# Side-chain preferences at a nanobody interface with quinol monooxygenase

## The starting interface

The starting design is a 113-residue nanobody set against helices and strands of a quinol monooxygenase. All structures and binding effects described here are computed, and none is an experimental finding.

Target sequence: MENVVITAVLSSKPGMEESLYKVLQKVVEPSRNEEGCMTYQLHQSLDDVGTFIFYEIWKNEEAVQSHIMSEHYKAYREQAESLIETRHVYRMKMV

Starting nanobody: DVQLQASGGGSVQAGGSLRLSCVASQNIYNFIYMGWYRQVPGSQRERVALINKYATDYAGSVEGRFTISRDNAKNSIYLQMNNLKPEDSAVYYCRADGYRSYWGQGTQVTVSS

Backbone model:
């Protein structure tokens, strides 16, 4: 069973940087409390304050799927939708 | 590019049923999840139902009346809508999430009293 590494890269719409930050910040602690969560980190770019990265490690695919169905994940996706310009999700393995 | 084609909307009397279909242009096994959303003019899209490999989820307002399902061989998801109410009237959108979010164009559902 390999851990699932996720990198989600988000860019805010112009002028929405602080609003997006507040939405993203709220999902961190509930996600860290999930049984299958090994790592859940929010990073902000030093060069572009509207660029954020979630770096996540989940113990398996089932843990990722439980996270996606959680109330905190659904709330974050709904609240962020009007604030983001782009969101790209990379599902990865360590090489 | 990913394209989602939703169909099956229409007009129905309260208490009736409709079945929505959404066909993806690629293998739906590649998505993290899919779902149905709905929107009335002037409101945000609201989540109706989600489906992934392991589970389904429903908004409380439709639970027990709507059923989401998927058919991997046909690259499709469906929404069976039973006991329809006037408040279910909306444009229904199919969604798929993977590398990014993909949306269908929508199909109108109209429920008259």
């Amino acid at each position: 069973m390999e851990n699932v590494v996720i990198t989600a890269v988000l860019s805010s719409k112009p002028g929405m940087e602080e609003s997006l930050y507040k939405v993203l910040q709220k999902v961190v602690e509930p996600s860290r409390n999930e049984e299958g969560c090994m790592t859940y980190q929010l990073h902000q770019s030093l060069d572009d304050v509207g660029t954020f990265i979630f770096y996540e490690i989940w113990k398996n695919e089932e843990a990722v799927q439980s996270h996606i169905m959680s109330e905190h994940y659904k709330a974050y996706r709904e609240q962020a939708e009007s604030l983001i310009e782009t969101r790209h999700v990379y599902r990865m393995k360590m090489v | 590019d990913v394209q989602l084609q939703a169909s099956g909307g229409g007009s129905v009397q309260a208490g009736g049923s409709l079945r929505l279909s959404c066909v993806a242009s690629q293998n739906i096994y590649n998505f993290i999840y899919m779902g149905w959303y709905r929107q009335v003019p002037g409101s945000q899209r609201e989540r109706v139902a989600l489906i992934n490999k392991y589970a389904t989820d429903y908004a409380g307002s439709v639970e027990g009346r709507f059923t989401i399902s998927r058919d991997n061989a046909k690259n499709s998801i469906y929404l069976q809508m039973n006991n329809l109410k006037p408040e279910d009237s909306a444009v229904y959108y199919c969604r798929a999430d993977g590398y990014r979010s993909y949306w269908g164009q929508g199909t109108q559902v109209t429920v008259s009293s």

Residues are numbered sequentially along each chain, without an antibody numbering scheme. Target residues are labelled as such, and all others belong to the nanobody.

In CDR1, I32 and Y33 rest against target I68. CDR2 covers the helical surface around target Q65 and M69, while D57 and framework R47 form salt bridges with target K74 and E78, respectively. In CDR3, D97 pairs with target R77 and R87, and Y99 lies along the strand at target H88–Y90. Each mutant is built from, and compared with, the working design, meaning the best so far.

## CDR3 and the target strand

Against the target, Y54→R + Y99→W + S101→K is predicted to perform far worse than the starting design. No reliable pose emerges. S101 originally hydrogen-bonds to target R77, so lysine may bring repulsion there, although the two tyrosine replacements could equally be responsible.

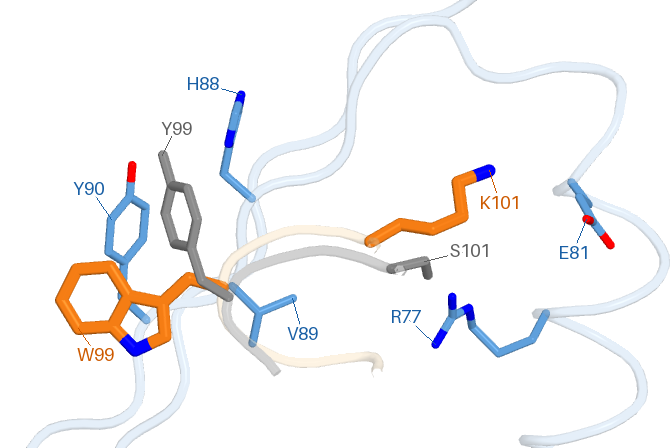
Y99→W and S101→K near target R77, H88 and Y90, with old side chains gray, new ones orange and target residues blue. Throughout, dashed lines are the polar contacts of just the one model drawn; the text goes by what most predictions agree on, which may be fewer bonds.

The I32→R + R95→S + D97→W mutant should bind far less tightly, and its placement is uncertain. Removing R95 might relieve repulsion from target R77, but tryptophan cannot replace the salt bridges of D97, and arginine puts positive charge where I32 touches target I68 and R91.

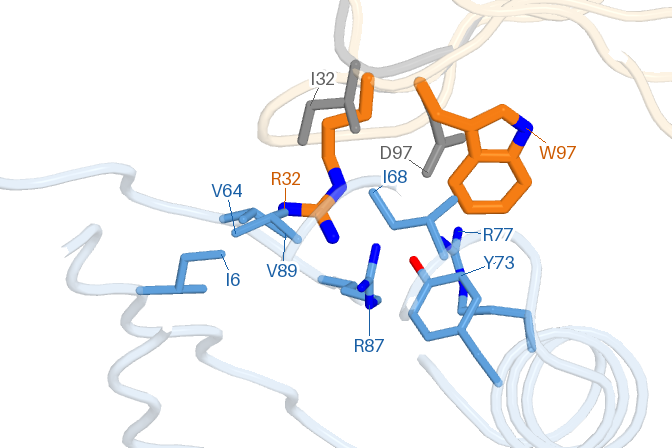
I32→R and D97→W, laid onto the earlier pose near target I68, R77 and R87.

Owing to I32→W + A55→E + Y99→N, the modelled complex weakens sharply. Its geometry is unresolved. A55 only grazes target M69, so the larger loss may be the ring of Y99, whose cover of target H88 and Y90 a small amide is unlikely to match.

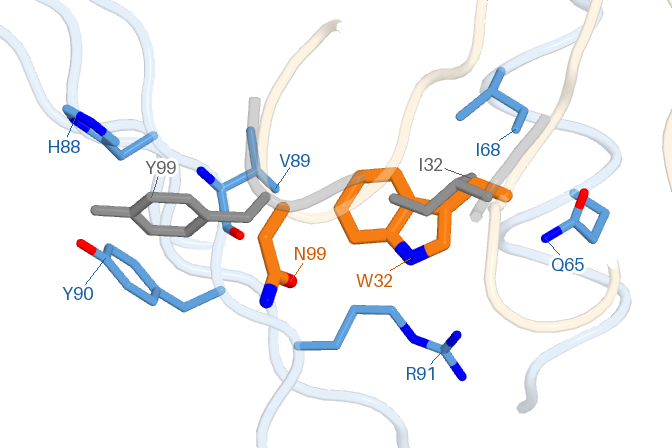
I32→W and Y99→N near target I68, H88, Y90 and R91.

The predicted consequence of Y33→Q + L50→M + Y99→L is greatly weakened binding. The mutations alter side chains that meet target I68, M69 and the strand, respectively. Without a dependable pose, their effects cannot be separated.

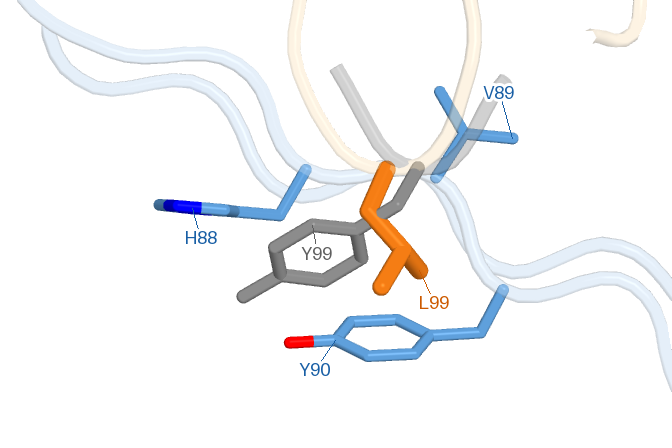
Y99→L beside target H88, V89 and Y90.

## Position 32 and the neighbouring loops

Set against the working design, I32→W + Y99→I shows far inferior computed binding. Both new side chains are hydrophobic, which seems reasonable beside target I68 and Y90, yet the nanobody finds no convincing placement. The original contacts do not explain this.

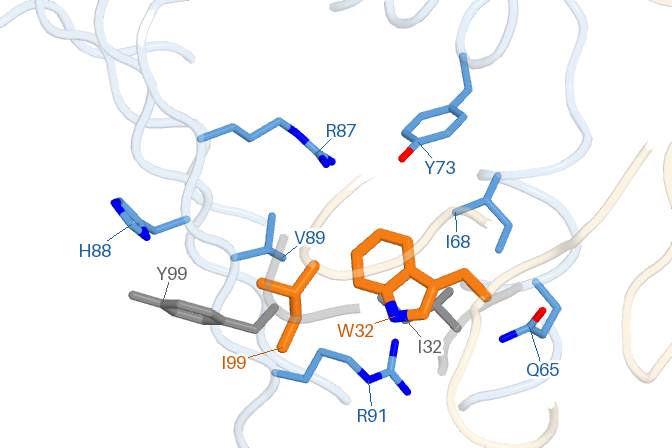
I32→W and Y99→I near target I68, H88, V89 and R91.

The combination I32→R + Y54→A + Y99→K is predicted to be strongly unfavorable. No pose is trustworthy. Alanine removes the ring lying against target E62 and Q65, while the new positive charges may be poorly tolerated near a strand flanked by target R87 and R91.

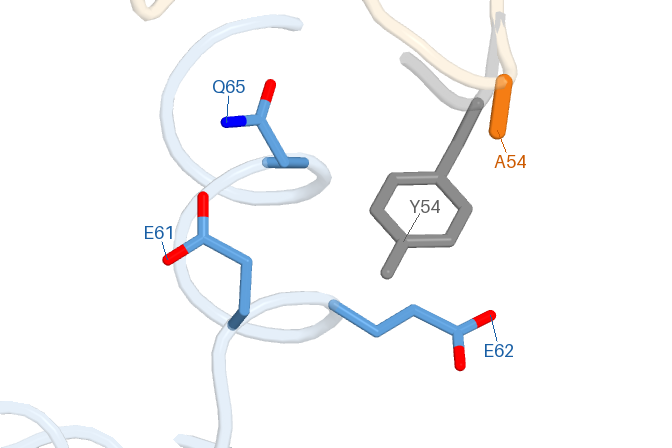
Y54→A, laid onto the earlier pose beside target E61, E62 and Q65.

Against the target, I32→R + Y54→E + Y99→F performs far worse in the model, again without a settled pose. Phenylalanine keeps a ring at 99, so the likelier causes are like charges: E54 near target E62, and R32 near target R91.

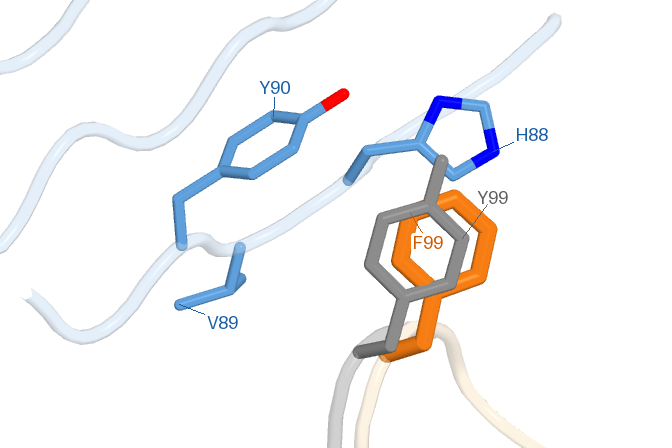
Y99→F, laid onto the earlier pose beside target H88, V89 and Y90.

The I32→W + N52→G + Y99→I mutant should bind more tightly, and it becomes the working design. W32 lies against target V89 and R91. I99 preserves the contacts of tyrosine with target H88 and Y90, along with the backbone hydrogen bond to target V89. G52 gives up the hydrogen bond from asparagine to target Q65, but the backbones of Y54 and A55 now bond to that residue. D97 loses its pairing with target R87.

Since I32→W + Y99→I alone fares badly, N52→G makes the difference in this background. Removing the side chain plausibly lets CDR2 settle against the helix.

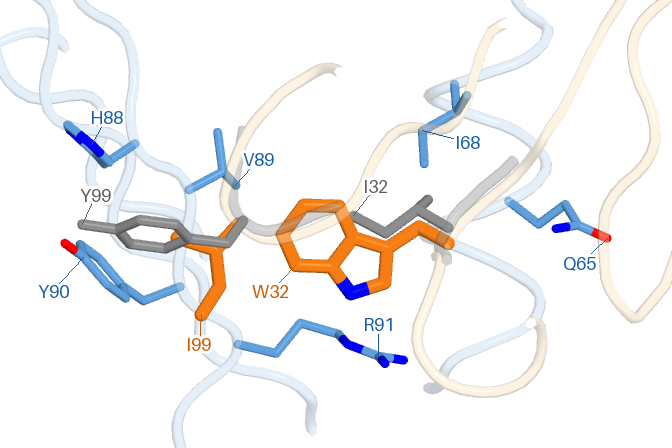
I32→W and Y99→I near target I68, H88, V89, Y90 and R91.

## CDR2 and the helical face

Owing to W32→Y + Y54→H + A55→V, the predicted complex weakens greatly. The pose shifts. Y32 hydrogen-bonds to the backbone of target V89, and V55 meets target Q65 and M69. However, H54 keeps no stable hold where tyrosine covered target E61, E62 and Q65, and K53 loses a salt bridge to target E61. These losses appear to outweigh the gains.

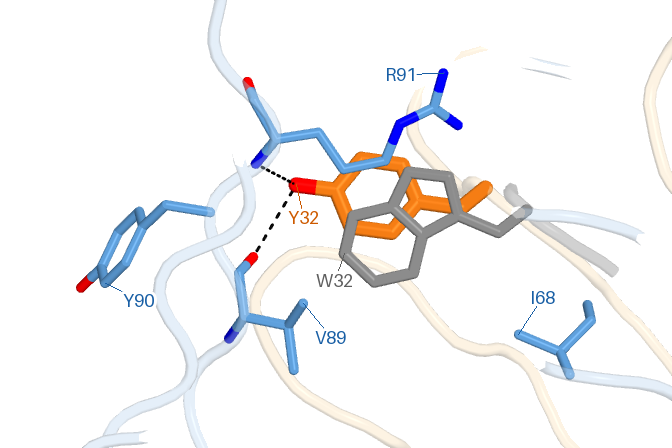
W32→Y beside target I68, V89, Y90 and R91.

The expected consequence of Y33→F + A55→K + R100→G is strengthened binding, and the mutations are carried forward. K55 extends across target Q65, S66 and M69 to form a salt bridge with target E62, a sensible use of a long chain with a charged tip. F33 stays against target I68 but forgoes a hydrogen bond to target R77, and G100 leaves target H88. Meanwhile, W32 reaches target I6 and V64, and D97 regains target R87. No single mutation can be credited.

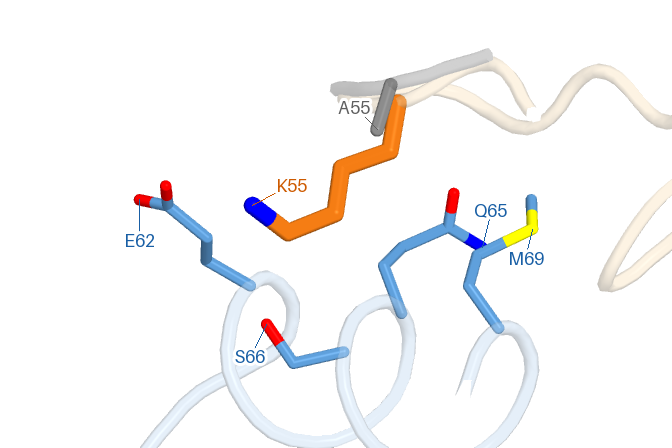
A55→K beside target E62, Q65, S66 and M69.

Set against this working design, Y54→V + D97→R + I99→L is far inferior in predicted binding and has no reliable placement. Charge reversal is a plausible cause, because arginine replaces the acid that pairs with target R77 and R87. Valine also offers the helix less surface than Y54.

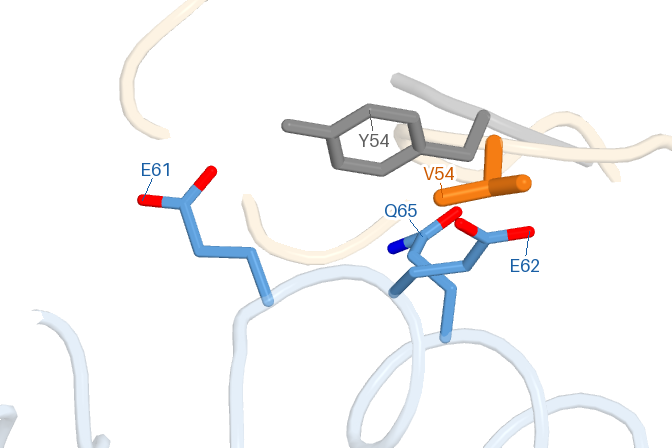
Y54→V, laid onto the earlier pose beside target E61, E62 and Q65.

The combination I51→W + Y54→S + I99→H is computed to be strongly unfavorable. H99 retains the strand contacts, and W51, like isoleucine, only brushes target M69. S54 hydrogen-bonds to target E62 but loses the broad contact of the ring. K53 leaves target E61 and approaches the like charge of target R91, while W32 loses target V64, suggesting a poorer fit on the helical side.

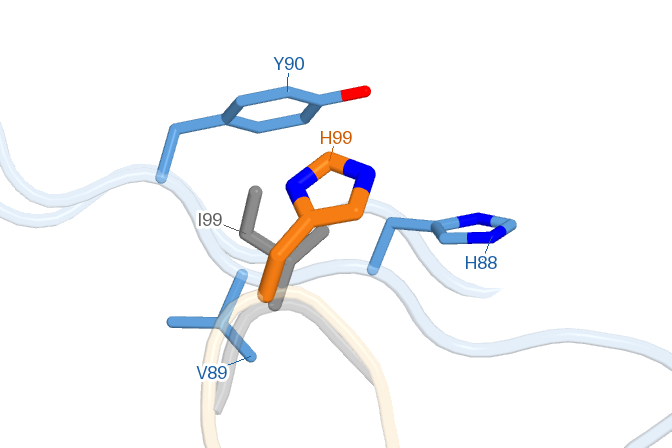
I99→H beside target H88, V89 and Y90.

Against the target, L50→Q + D57→G is predicted to perform far worse. The hydrophobic contact with target M69 and the salt bridge to target K74 both disappear. The nanobody shifts, leaving Q50 just within reach of target E85 and breaking the backbone hydrogen bonds of W32 and K53 to target Q65. One or both original residues probably help hold the pose.

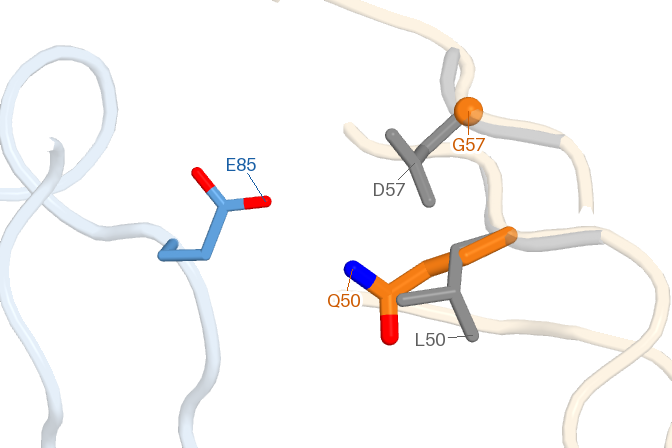
L50→Q and D57→G near target E85, with the old binder laid onto the new pose.

## CDR3 and the surrounding contacts

The G98→W + G100→R mutant should bind more tightly, and it becomes the working design. Restoring R100 recovers the contact with target H88, and D57 now lies against target K74, though also near the like charge of target E71. W98 makes only the marginal contact with target V89 that glycine did, so the contacts do not explain any contribution from it.

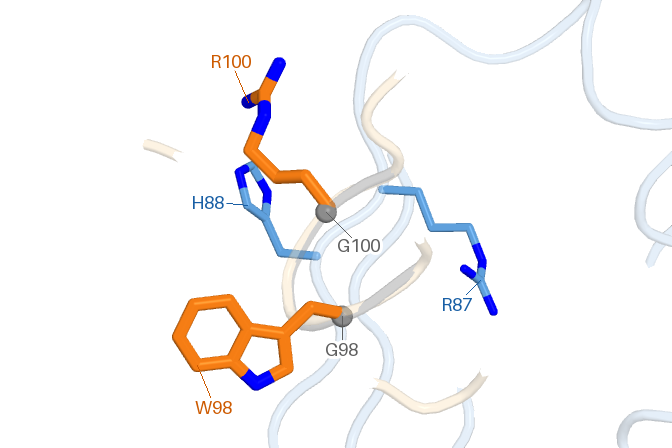
G100→R and G98→W near target R87 and H88.

Owing to W32→T + S101→N, the modelled complex weakens sharply. No dependable pose remains. Threonine is probably too small to span target I6, V64, I68, V89 and R91 as tryptophan does, and asparagine may also disturb the hydrogen bond of S101 to target R77.

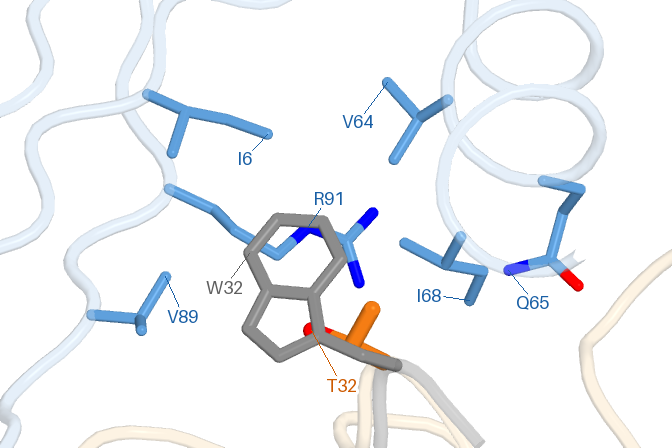
W32→T among target I6, V64, I68, V89 and R91.

The predicted consequence of K55→A + I99→S is much weaker binding. S99 keeps the backbone hydrogen bond to target V89 but no longer covers target H88 and Y90. A55 largely withdraws from the surface at target Q65, S66 and M69, and Y54 loses a hydrogen bond to target E61. Side-chain bulk appears to matter at one or both positions.

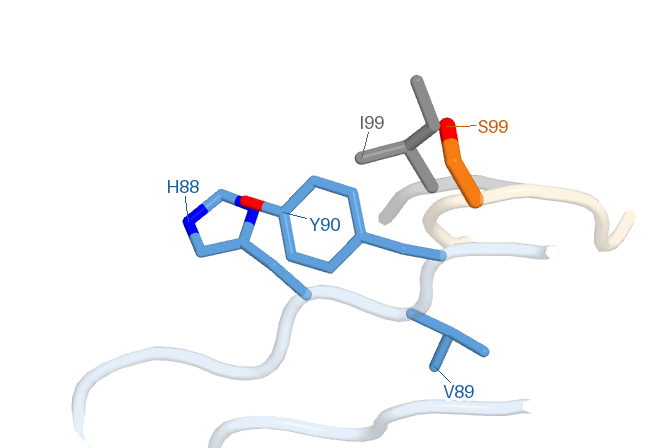
I99→S beside target H88, V89 and Y90.

Set against the working design, Y54→W + D97→I shows far inferior computed binding, with an uncertain pose. Tryptophan lacks the hydroxyl that could account for the bond of Y54 to target E61, and isoleucine cannot pair with target R77 and R87. Either change might be responsible.

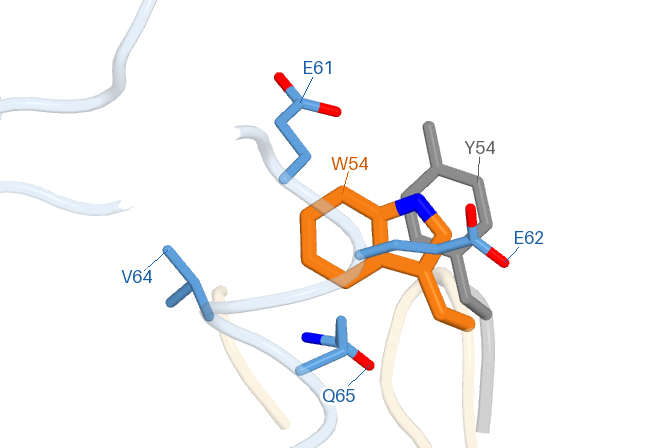
Y54→W, laid onto the earlier pose beside target E61, E62, V64 and Q65.

## The complex as a whole

The best design overall carries I32→W + Y33→F + N52→G + A55→K + G98→W + Y99→I. It is predicted to bind far better than the starting nanobody, and its interface is modelled with confidence.

Final nanobody: DVQLQASGGGSVQAGGSLRLSCVASQNIYNFWFMGWYRQVPGSQRERVALIGKYKTDYAGSVEGRFTISRDNAKNSIYLQMNNLKPEDSAVYYCRADWIRSYWGQGTQVTVSS

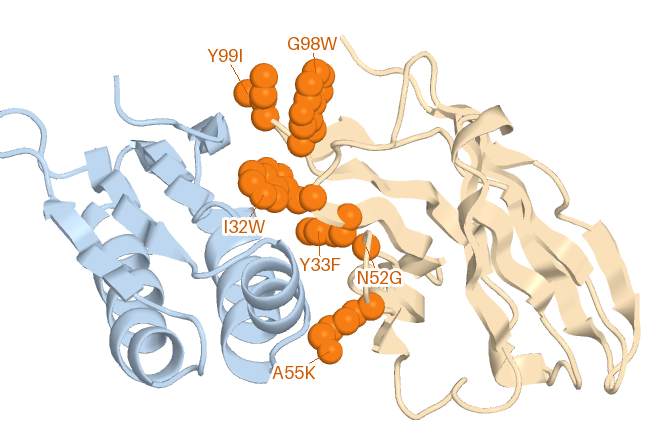
The final complex, with the target pale blue, the binder pale orange and side chains that differ from the start shown as orange spheres.

The predictions favor a large aromatic at 32, bridging the target's helix and strands, and a hydrophobic side chain such as isoleucine at 99, covering target H88 and Y90 while its backbone bonds to target V89. With that pair, they favor glycine at 52. Along the helices, the preferred arrangement has F33 against target I68, L50 against target M69, K53 and Y54 at target E61, and K55 across target Q65 and S66. The acids D57 and D97 complement target K74 and target R77 and R87, respectively, while R100 meets target H88 and S101 bonds to target R77.

The predictions disfavor replacing Y54 or D97, placing arginine or a small residue at 32, putting a small polar residue at 99, and removing L50 and D57 together. Because every mutant combines several changes, most of these preferences are inferences about residues in combination.